# Substitutions in an antibody Fv against a CRM domain-containing protein

The target, a CRM domain-containing protein: MITSKERAFLKSKLNTMKPSMRIGKDGIKEETLKAIDLYLNKNEIMKIQILNNSDVEVMELFGELEEKLGVEFLAKLGSNLSIYRKSEKNKLLHEFEK

The starting Fv, with its heavy chain (HC) and light chain (LC) each numbered sequentially: VH: EVQLVQSGAEVKKPGASVKVSCKASGYTSPTAVVHWVRQAPGQGLEWIGYIKAYIDYATYRRKFQGRVTMTADTSTSTVYMELSSLRSEDTAVYYCARKEVFPKEREYWGQGTLVTVSS VL: DVQVTQSPSSLSASVGDRVTITCRSSQSLLDIFLKNRLSWYLHKPGKAPQLLIYEASNRASGVPDRFSGSGSGTDFTLTISSLQPEDFATYYCQQYKTTPLTFGQGTKVEIK

Modelled complex:
């Protein structure tokens, strides 16, 4: 589990990111979970936008992704959820240690 | 065995504040969610809010927004709920409830704290 | 806010009776992960509430199998197949799909 300092460092990388995924009324299918898993394996951080036509709250989405994929929370901003999961190479937190 | 022990009963005057503690003992998960629920005399259960201390996040029912603050001290495994600007309608038994991210089938409750607000 | 309404408000029953309690939600409690976000609780005076059922139909740890939950979407039922002396209590449903989390008004199960 990342520390408060590590979370702050990872959040600093979100400023220039656009959402890599948008979730609407169709919800989350198995292929959506696989896409999130693959994205986190490559990038370790991810920003997800929940569209206005969705019946999903940001923090409830986080709770389910936490359970299913083992993600960690970075930020909630409006309808955007930002999450982290360490990949095998520990790319982003390795930079933090420098 | 996880056990939640809450602070003792409190008697307060209108306009005061109260801070109720909820201490976990035994095995505790770092990713637990702590909810606060109250029951006024002759009434049902009312959800106040929750805190996810491990990510520094709390959310509150709108009627309490601005009057309630939930905090945690992870070194003592203790969560606090502070309610300010007390009114007689805030007289209730206040409960903390700890829910684990996994496994979902377990949930732990404190014994309750009676807060009485009277002139 | 999502409202949940229980029926009946109270009932009288004898040990061994089959008891059913209904809970209706103002909105569907089925989430995008296909889970019904409804819990059932038992509450006795002077005691903390006890979780009985989560996700509409799953028994919590240590809950006897005489307790069962059913339903989907907006209509849910708690069934006690054979009422025991320790089951005389007030029962609450709670939706946890959407904040604020909301409880039903309660159903008091009394000895006949």
């Amino acid at each position: 589990m990342i520390t408060s300092k590590e979370r702050a460092f990872l959040k600093s990388k979100l400023n220039t990111m656009k959402p890599s995924m948008r979730i609407g009324k169709d919800g989350i299918k198995e292929e959506t979970l696989k896409a999130i898993d693959l994205y986190l394996n490559k990038n370790e951080i991810m920003k997800i936008q929940i569209l206005n036509n969705s019946d999903v709250e940001v923090m409830e989405l986080f709770g389910e992704l936490e359970e299913k994929l083992g993600v960690e929370f970075l930020a909630k901003l409006g309808s955007n959820l930002s999450i982290y999961r360490k990949s095998e190479k520990n790319k982003l937190l390795h930079e933090f240690e420098k | 065995e996880v056990q939640l022990v809450q602070s003792g009963a409190e008697v307060k005057k209108p306009g005061a504040s109260v801070k109720v503690s909820c201490k976990a003992s035994g095995y505790t998960s770092p990713t637990a969610v702590v909810h606060w629920v109250r029951q006024a005399p002759g009434q049902g259960l009312e959800w106040i809010g929750y805190i996810k201390a491990y990510i520094d996040y709390a959310t509150y029912r709108r009627k309490f927004q601005g009057r309630v603050t939930m905090t945690a001290d992870t070194s003592t495994s203790t969560v606090y709920m502070e309610l300010s600007s007390l009114r007689s309608e805030d007289t209730a038994v206040y409960y903390c409830a700890r829910k684990e991210v996994f496994p979902k089938e377990r949930e732990y409750w404190g014994q309750g704290t009676l807060v009485t607000v009277s002139s | 806010d999502v409202q949940v309404t229980q029926s009946p408000s109270s009932l009288s029953a004898s040990v061994g009776d089959r008891v059913t309690i209904t809970c209706r939600s103002s909105q569907s409690l089925l989430d995008i992960f296909l889970k019904n976000r409804l819990s059932w609780y038992l509450h006795k005076p002077g005691k903390a509430p006890q979780l009985l059922i989560y996700e509409a139909s799953n028994r919590a740890s240590g809950v006897p199998d005489r307790f069962s939950g059913s339903g989907s979407g907006t209509d849910f039922t708690l069934t006690i197949s054979s009422l025991q002396p320790e089951d005389f209590a007030t029962y609450y449903c709670q939706q946890y799909k959407t904040t604020p989390l909301t409880f039903g008004q309660g159903t008091k199960v009394e000895i006949k």

All structures and binding effects described here were predicted by computation, and none were measured.

## Round 1: LC Asp31

Consider serine in place of LC Asp31. Relative to the starting design, predicted affinity was essentially neither raised nor lowered.

This CDR-L1 aspartate sat near the like charge of target Glu64, which serine only grazed. Removing that repulsion might have helped, but other contacts changed too: LC Arg37 gained a salt bridge to target Glu67, while LC Thr99 lost a backbone hydrogen bond to target Glu57. The effects may have cancelled, and the starting design remained the current lead.

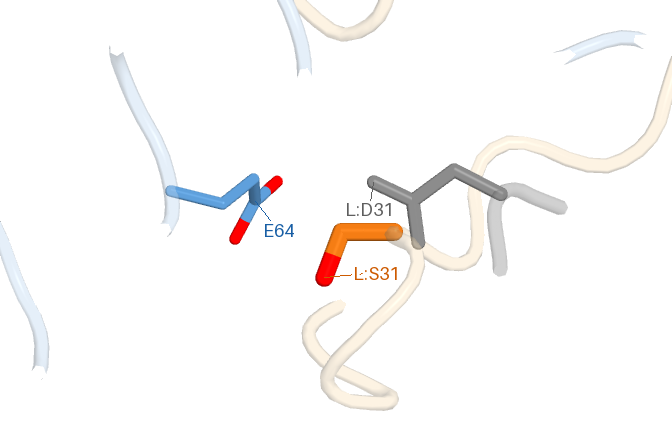
Serine in place of LC Asp31 beside target Glu64, with the old side chain gray, the new one orange and the target blue. These views use one predicted model apiece and draw its polar contacts as dashes; the description keeps to bonds found in a majority of the models.

## Round 2: HC Tyr54 and LC Lys97

When the binder took on arginine in place of HC Tyr54 and histidine in place of LC Lys97, its predicted engagement with the target was severely impaired.

HC Tyr54, in CDR-H2, had rested against target Met1 and Glu66, with a hydrogen bond to Glu66 and a backbone hydrogen bond to target Arg7. LC Lys97, in CDR-L3, had formed a salt bridge with target Asp55. The variant could not be placed reliably, and this round alone could not apportion the blame.

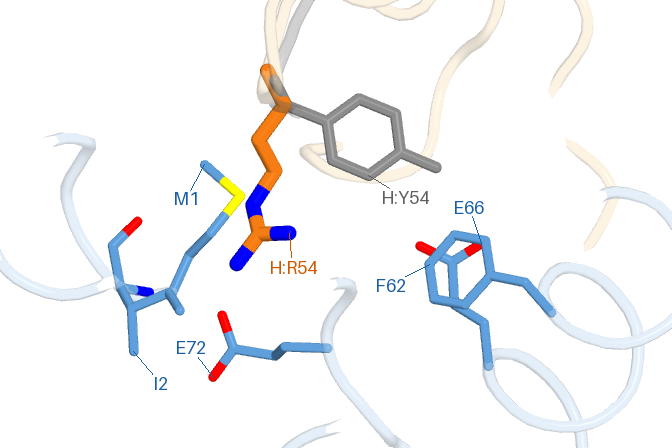
Arginine in place of HC Tyr54, overlaid on the earlier pose near target Met1, Phe62 and Glu66.

## Round 3: HC Tyr54 and HC Asp56

In the computational screen, lysine in place of HC Tyr54 together with tyrosine in place of HC Asp56 was predicted to weaken binding greatly.

HC Asp56 had only brushed target Ser4 and Arg7, so HC Tyr54 had more contacts to lose. No dependable pose emerged, however, and added bulk at position 56 could also have contributed.

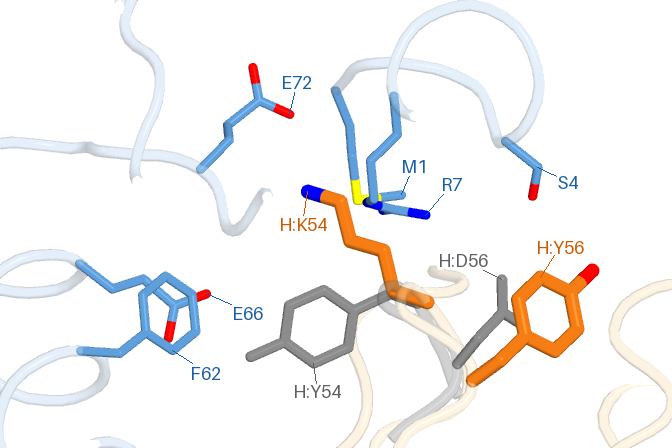
Lysine in place of HC Tyr54 and tyrosine in place of HC Asp56, overlaid on the earlier pose near target Met1, Ser4, Arg7 and Glu66.

## Round 4: LC Ile32

Glutamate in place of LC Ile32 likely made the Fv a far looser binder than the current lead.

This CDR-L1 isoleucine had nestled against target Gly27, Ile28 and Val56, a largely nonpolar patch. The variant had no trustworthy pose, plausibly because a carboxylate would have to shed water there without finding a compensating partner.

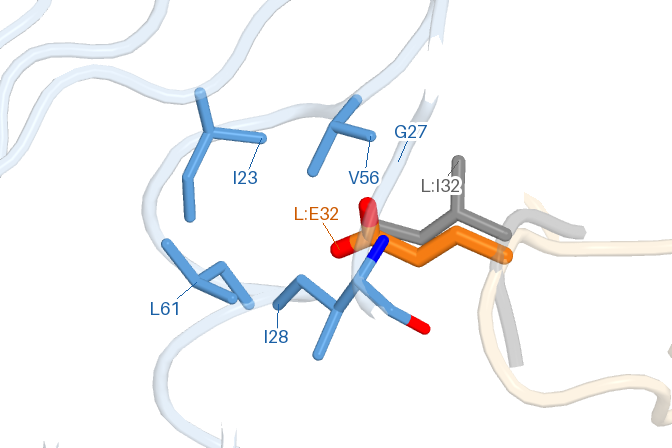
Glutamate in place of LC Ile32, overlaid on the earlier pose near target Gly27, Ile28 and Val56.

## Round 5: HC Tyr54

Consider arginine in place of HC Tyr54, this time alone. Predicted affinity fell far below that of the current lead.

Again the complex could not be modelled with confidence, so this substitution was enough to produce a loss like that of round 2. Although a positive charge looked suited to target Glu66, it apparently could not replace a flat ring lying against that residue and target Met1.

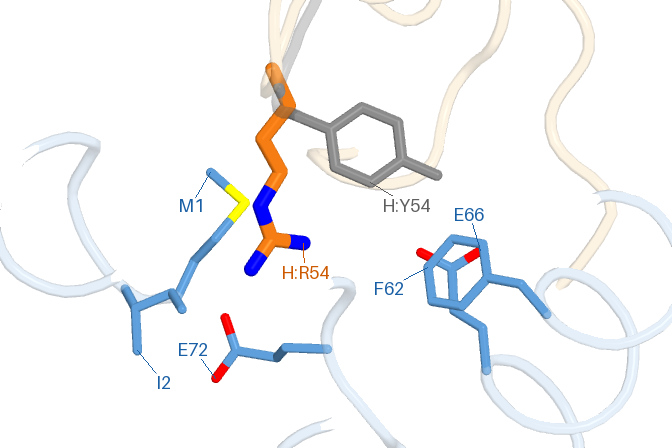
Arginine alone in place of HC Tyr54, overlaid on the earlier pose near target Met1, Phe62 and Glu66.

## Round 6: HC Thr31 and LC Thr98

When the binder took on proline in place of HC Thr31 and arginine in place of LC Thr98, its predicted engagement was enhanced.

In CDR-H1, proline skimmed target Met1 and Glu66 much as threonine had. In CDR-L3, threonine had hardly reached target Glu57, whereas the longer arginine lay against target Asp55, formed a salt bridge with it and hydrogen-bonded to its backbone. These contacts suggested a role for arginine, but neither substitution was tested alone. Both were carried into the current lead.

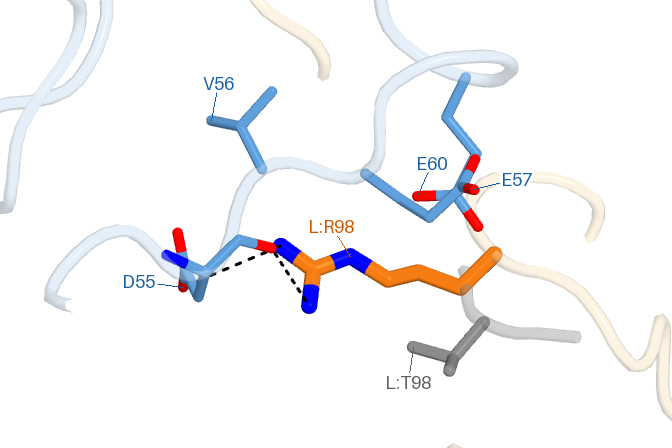
Arginine in place of LC Thr98, with target Asp55, Val56, Glu57 and Glu60.

## Round 7: HC Tyr57 and LC Arg98

In the screen, isoleucine in place of HC Tyr57 plus valine in place of LC Arg98 was predicted to weaken binding sharply.

HC Tyr57, in CDR-H2, had leaned on target Met59, and LC Arg98 had held target Asp55. Isoleucine offered no ring and valine no charge, but without a reliable pose either loss, or both, could have been responsible.

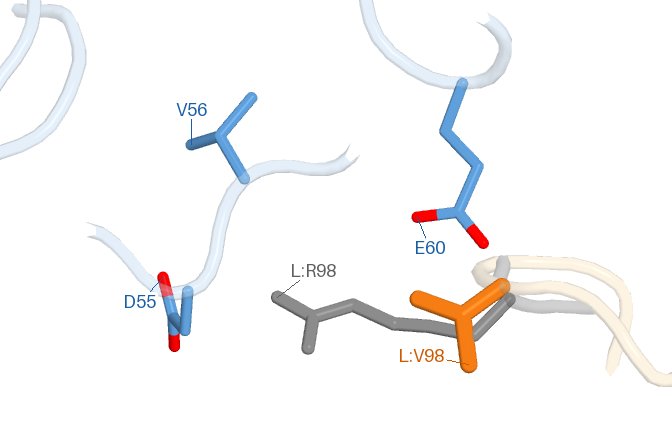
Valine in place of LC Arg98, overlaid on the earlier pose near target Asp55, Val56 and Glu60.

## Round 8: LC Ile32

Tyrosine in place of LC Ile32 likely made the Fv a tighter binder than the current lead.

By this stage the isoleucine packed only against target Ile28. Tyrosine kept that contact, reached target Val56, Leu61 and Glu64, and added a backbone hydrogen bond with Glu64. The larger ring probably filled the nonpolar patch more completely, without the charge that glutamate had brought. Elsewhere, HC Lys52 gained a salt bridge to target Glu66 and LC Arg98 lost its bridge to target Asp55. This variant became the current lead.

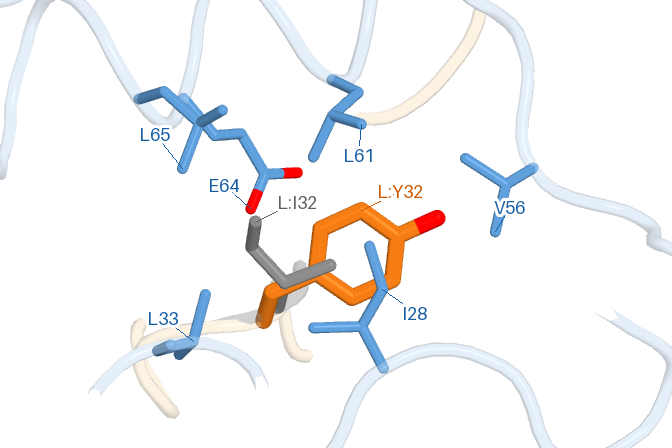
Tyrosine in place of LC Ile32, with target Ile28, Val56, Leu61 and Glu64.

## Round 9: HC Tyr57 and LC Phe33

Consider phenylalanine in place of HC Tyr57 along with histidine in place of LC Phe33. Relative to the current lead, computed affinity was greatly lowered.

HC Phe57 still rested on target Met59. LC Phe33, in CDR-L1, had covered target Leu33, Glu64, Leu65, Lys68 and Leu69, but the smaller, more polar histidine held only Glu64, through packing and a hydrogen bond. Neighboring LC Tyr32 also lost its contact with target Leu61 and its backbone bond with Glu64. Reduced nonpolar packing seemed the likelier cause, though the paired substitutions left that unproven.

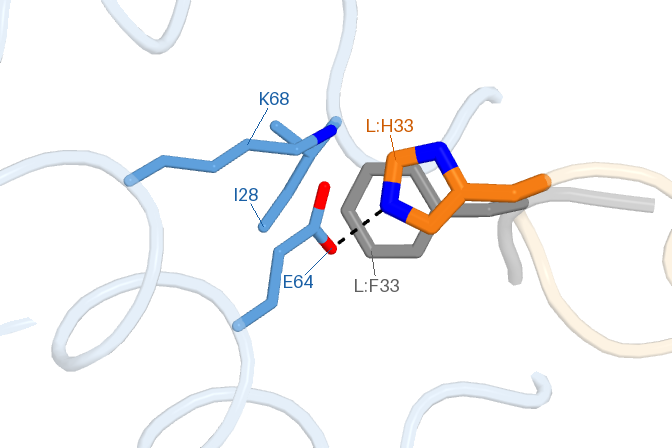
Histidine in place of LC Phe33 near target Ile28, Glu64 and Lys68, with the old binder overlaid on the new pose.

## Round 10: LC Thr99

When the binder took on histidine in place of LC Thr99, its modelled engagement was badly impaired.

This CDR-L3 threonine had made both backbone and side-chain hydrogen bonds to target Glu60. Histidine instead lay against target Glu57, and the pose shifted. HC Lys104 gained salt bridges to target Glu64 and Glu67, but HC Lys52 lost its bridge to target Glu66 and LC Tyr32 left target Leu61. The ring may have been too bulky for the original arrangement.

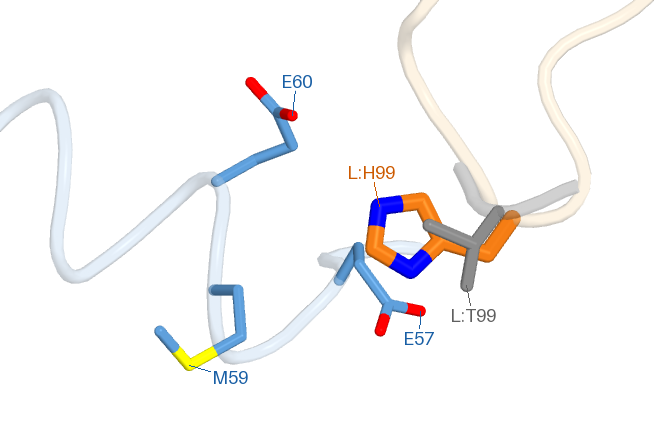
Histidine in place of LC Thr99 near target Glu57, Met59 and Glu60, with the old binder overlaid on the new pose.

## Round 11: HC Tyr54

In the screen, isoleucine in place of HC Tyr54 was predicted to weaken binding drastically.

Tyrosine had still been packing against target Met1 and Glu66 and hydrogen-bonding to the latter. Isoleucine, like arginine before it, gave no convincing pose. Nonpolar character alone thus seemed insufficient, pointing to a need for the ring, its hydroxyl or both.

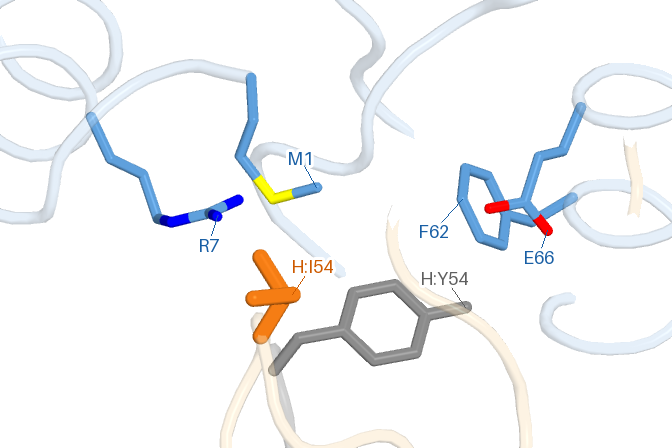
Isoleucine in place of HC Tyr54, with target Met1, Arg7, Phe62 and Glu66.

## Round 12: HC Pro103

Glutamate in place of HC Pro103 was predicted to make the Fv a tighter binder than the current lead.

Neither residue at this CDR-H3 position touched the target consistently, so direct contacts did not explain the gain. LC Arg98 recovered its salt bridge to target Asp55, and removing proline may have let the loop settle differently. The substitution joined the current lead.

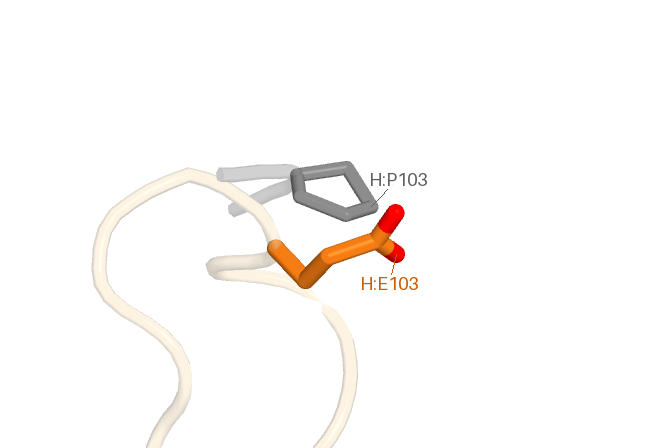
Glutamate in place of HC Pro103, with no target residue close enough to draw.

## Round 13: LC Arg98

Consider lysine in place of LC Arg98. Predicted affinity stayed about level with the current lead.

Arginine had formed salt bridges with target Asp55 and Glu60 and a hydrogen bond to the Asp55 backbone. Lysine kept only the Glu60 bridge, suggesting that a positive charge near this acidic stretch mattered more than its exact bonds. Arginine was retained.

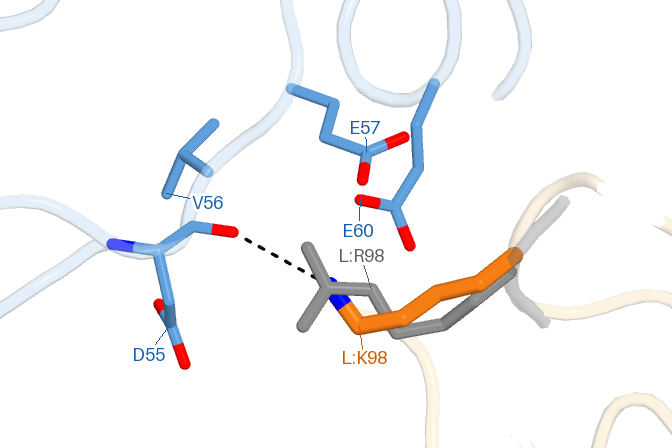
Lysine in place of LC Arg98, with target Asp55, Val56, Glu57 and Glu60.

## Round 14: LC Thr99

When the binder took on isoleucine in place of LC Thr99, its predicted engagement was roughly preserved.

Isoleucine kept the backbone hydrogen bond to target Glu60 and replaced the side-chain bond with packing, while LC Arg98 lost its bridge to target Asp55. Unlike histidine, isoleucine shares threonine's branched shape, so shape and the backbone bond probably counted for more than the hydroxyl. Threonine stayed.

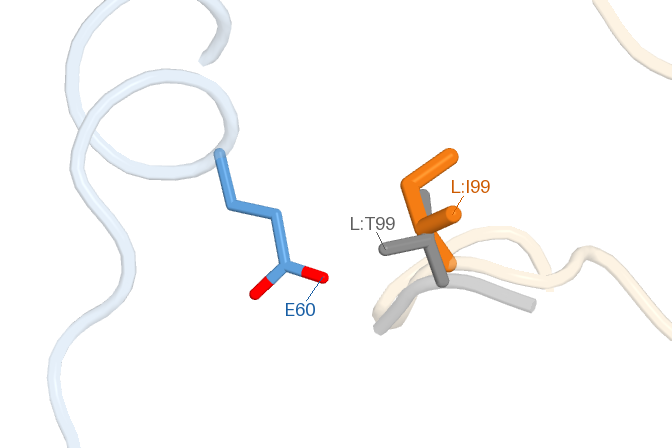
Isoleucine in place of LC Thr99, beside target Glu60.

## Round 15: HC Phe102

In the screen, tyrosine in place of HC Phe102 was predicted to leave binding about unchanged.

Both rings at this CDR-H3 position lay against target Glu66 and Glu67. Tyrosine added a hydrogen bond to the Glu66 backbone, while LC Arg98 lost its bridge to target Asp55. The extra bond brought no evident net benefit, and phenylalanine was kept.

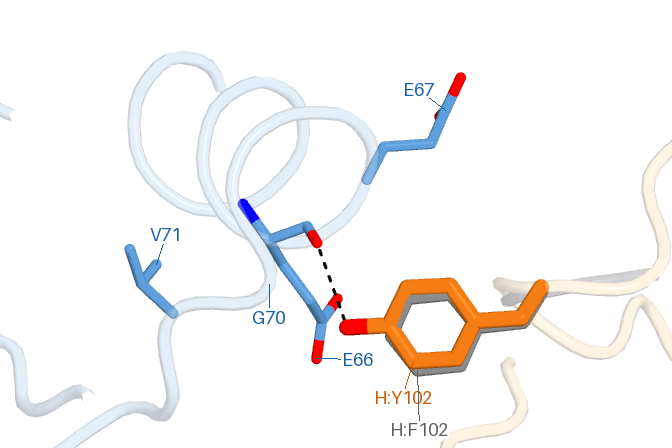
Tyrosine in place of HC Phe102, with target Glu66, Glu67, Gly70 and Val71.

## Round 16: HC Phe102

Arginine in place of HC Phe102 likely made the binder neither appreciably tighter nor looser.

Arginine gave up the ring's packing against target Glu66 and Glu67 and found no lasting contact, despite its complementary charge. Together with round 15, this suggested that the position contributed little. The current lead stood.

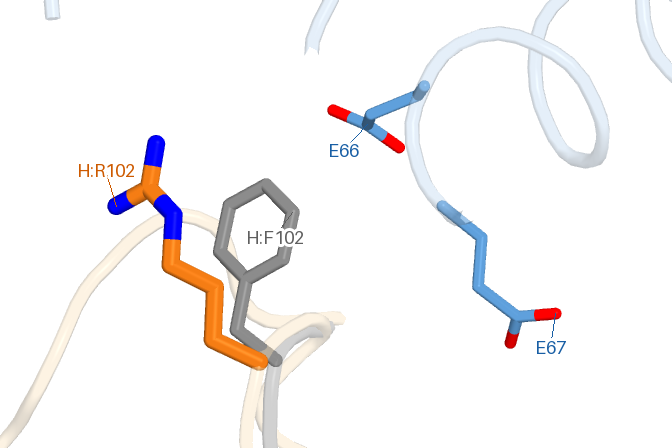
Arginine in place of HC Phe102, with target Glu66 and Glu67.

## Round 17: HC Lys52

Consider phenylalanine in place of HC Lys52. Relative to the current lead, predicted affinity dropped steeply.

In the current lead, this CDR-H2 lysine only grazed target Phe62, Gly63 and Glu66. Phenylalanine packed against target Met59 and Phe73 in a shifted pose. HC Val33 and HC Tyr50 gained contacts, but HC Pro30 left target Met1, and HC Tyr54 lost both its packing and its hydrogen bond with target Glu66. The new contacts apparently displaced more valuable ones, and lysine was kept.

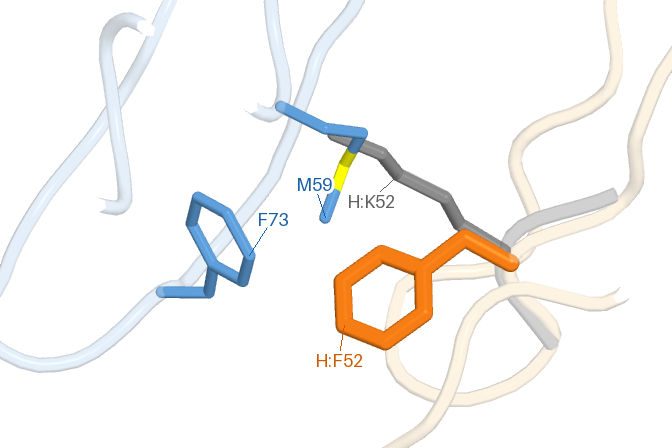
Phenylalanine in place of HC Lys52 near target Met59 and Phe73, with the old binder overlaid on the new pose.

## What the predictions favored

The best design came from round 12 and was predicted to bind far better than the start. It carried proline in place of HC Thr31, glutamate in place of HC Pro103, tyrosine in place of LC Ile32 and arginine in place of LC Thr98.

Its sequence: VH: EVQLVQSGAEVKKPGASVKVSCKASGYTSPPAVVHWVRQAPGQGLEWIGYIKAYIDYATYRRKFQGRVTMTADTSTSTVYMELSSLRSEDTAVYYCARKEVFEKEREYWGQGTLVTVSS VL: DVQVTQSPSSLSASVGDRVTITCRSSQSLLDYFLKNRLSWYLHKPGKAPQLLIYEASNRASGVPDRFSGSGSGTDFTLTISSLQPEDFATYYCQQYKRTPLTFGQGTKVEIK

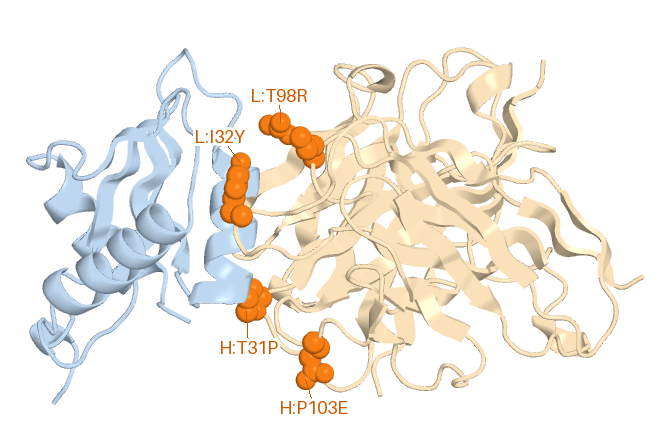
The final complex, with the target pale blue, the binder pale orange and the side chains that differ from the start as orange spheres.

The modelled interface centered on the target helix from Met59 to Leu69. Despite its many glutamates, the predictions favored aromatic residues at the main contacts: HC Tyr54 against target Met1 and Glu66, LC Tyr32 against target Ile28, Val56 and Leu61, and probably LC Phe33 against target Leu33, Leu65 and Leu69. HC Ile55 and HC Tyr57 covered target Phe62, Phe73 and Met59, though neither was tested alone.

Near target Asp55 and Glu60, the predictions appeared to favor a positive side chain at LC position 98 and a branched one at LC position 99 that preserved the backbone hydrogen bond. They also preferred glutamate to proline at HC position 103, for unclear reasons, and tolerated change at HC position 102 and LC position 31. They argued against replacing HC Tyr54, putting a negative charge at LC position 32, or adding rings that shifted the pose at HC position 52 or LC position 99.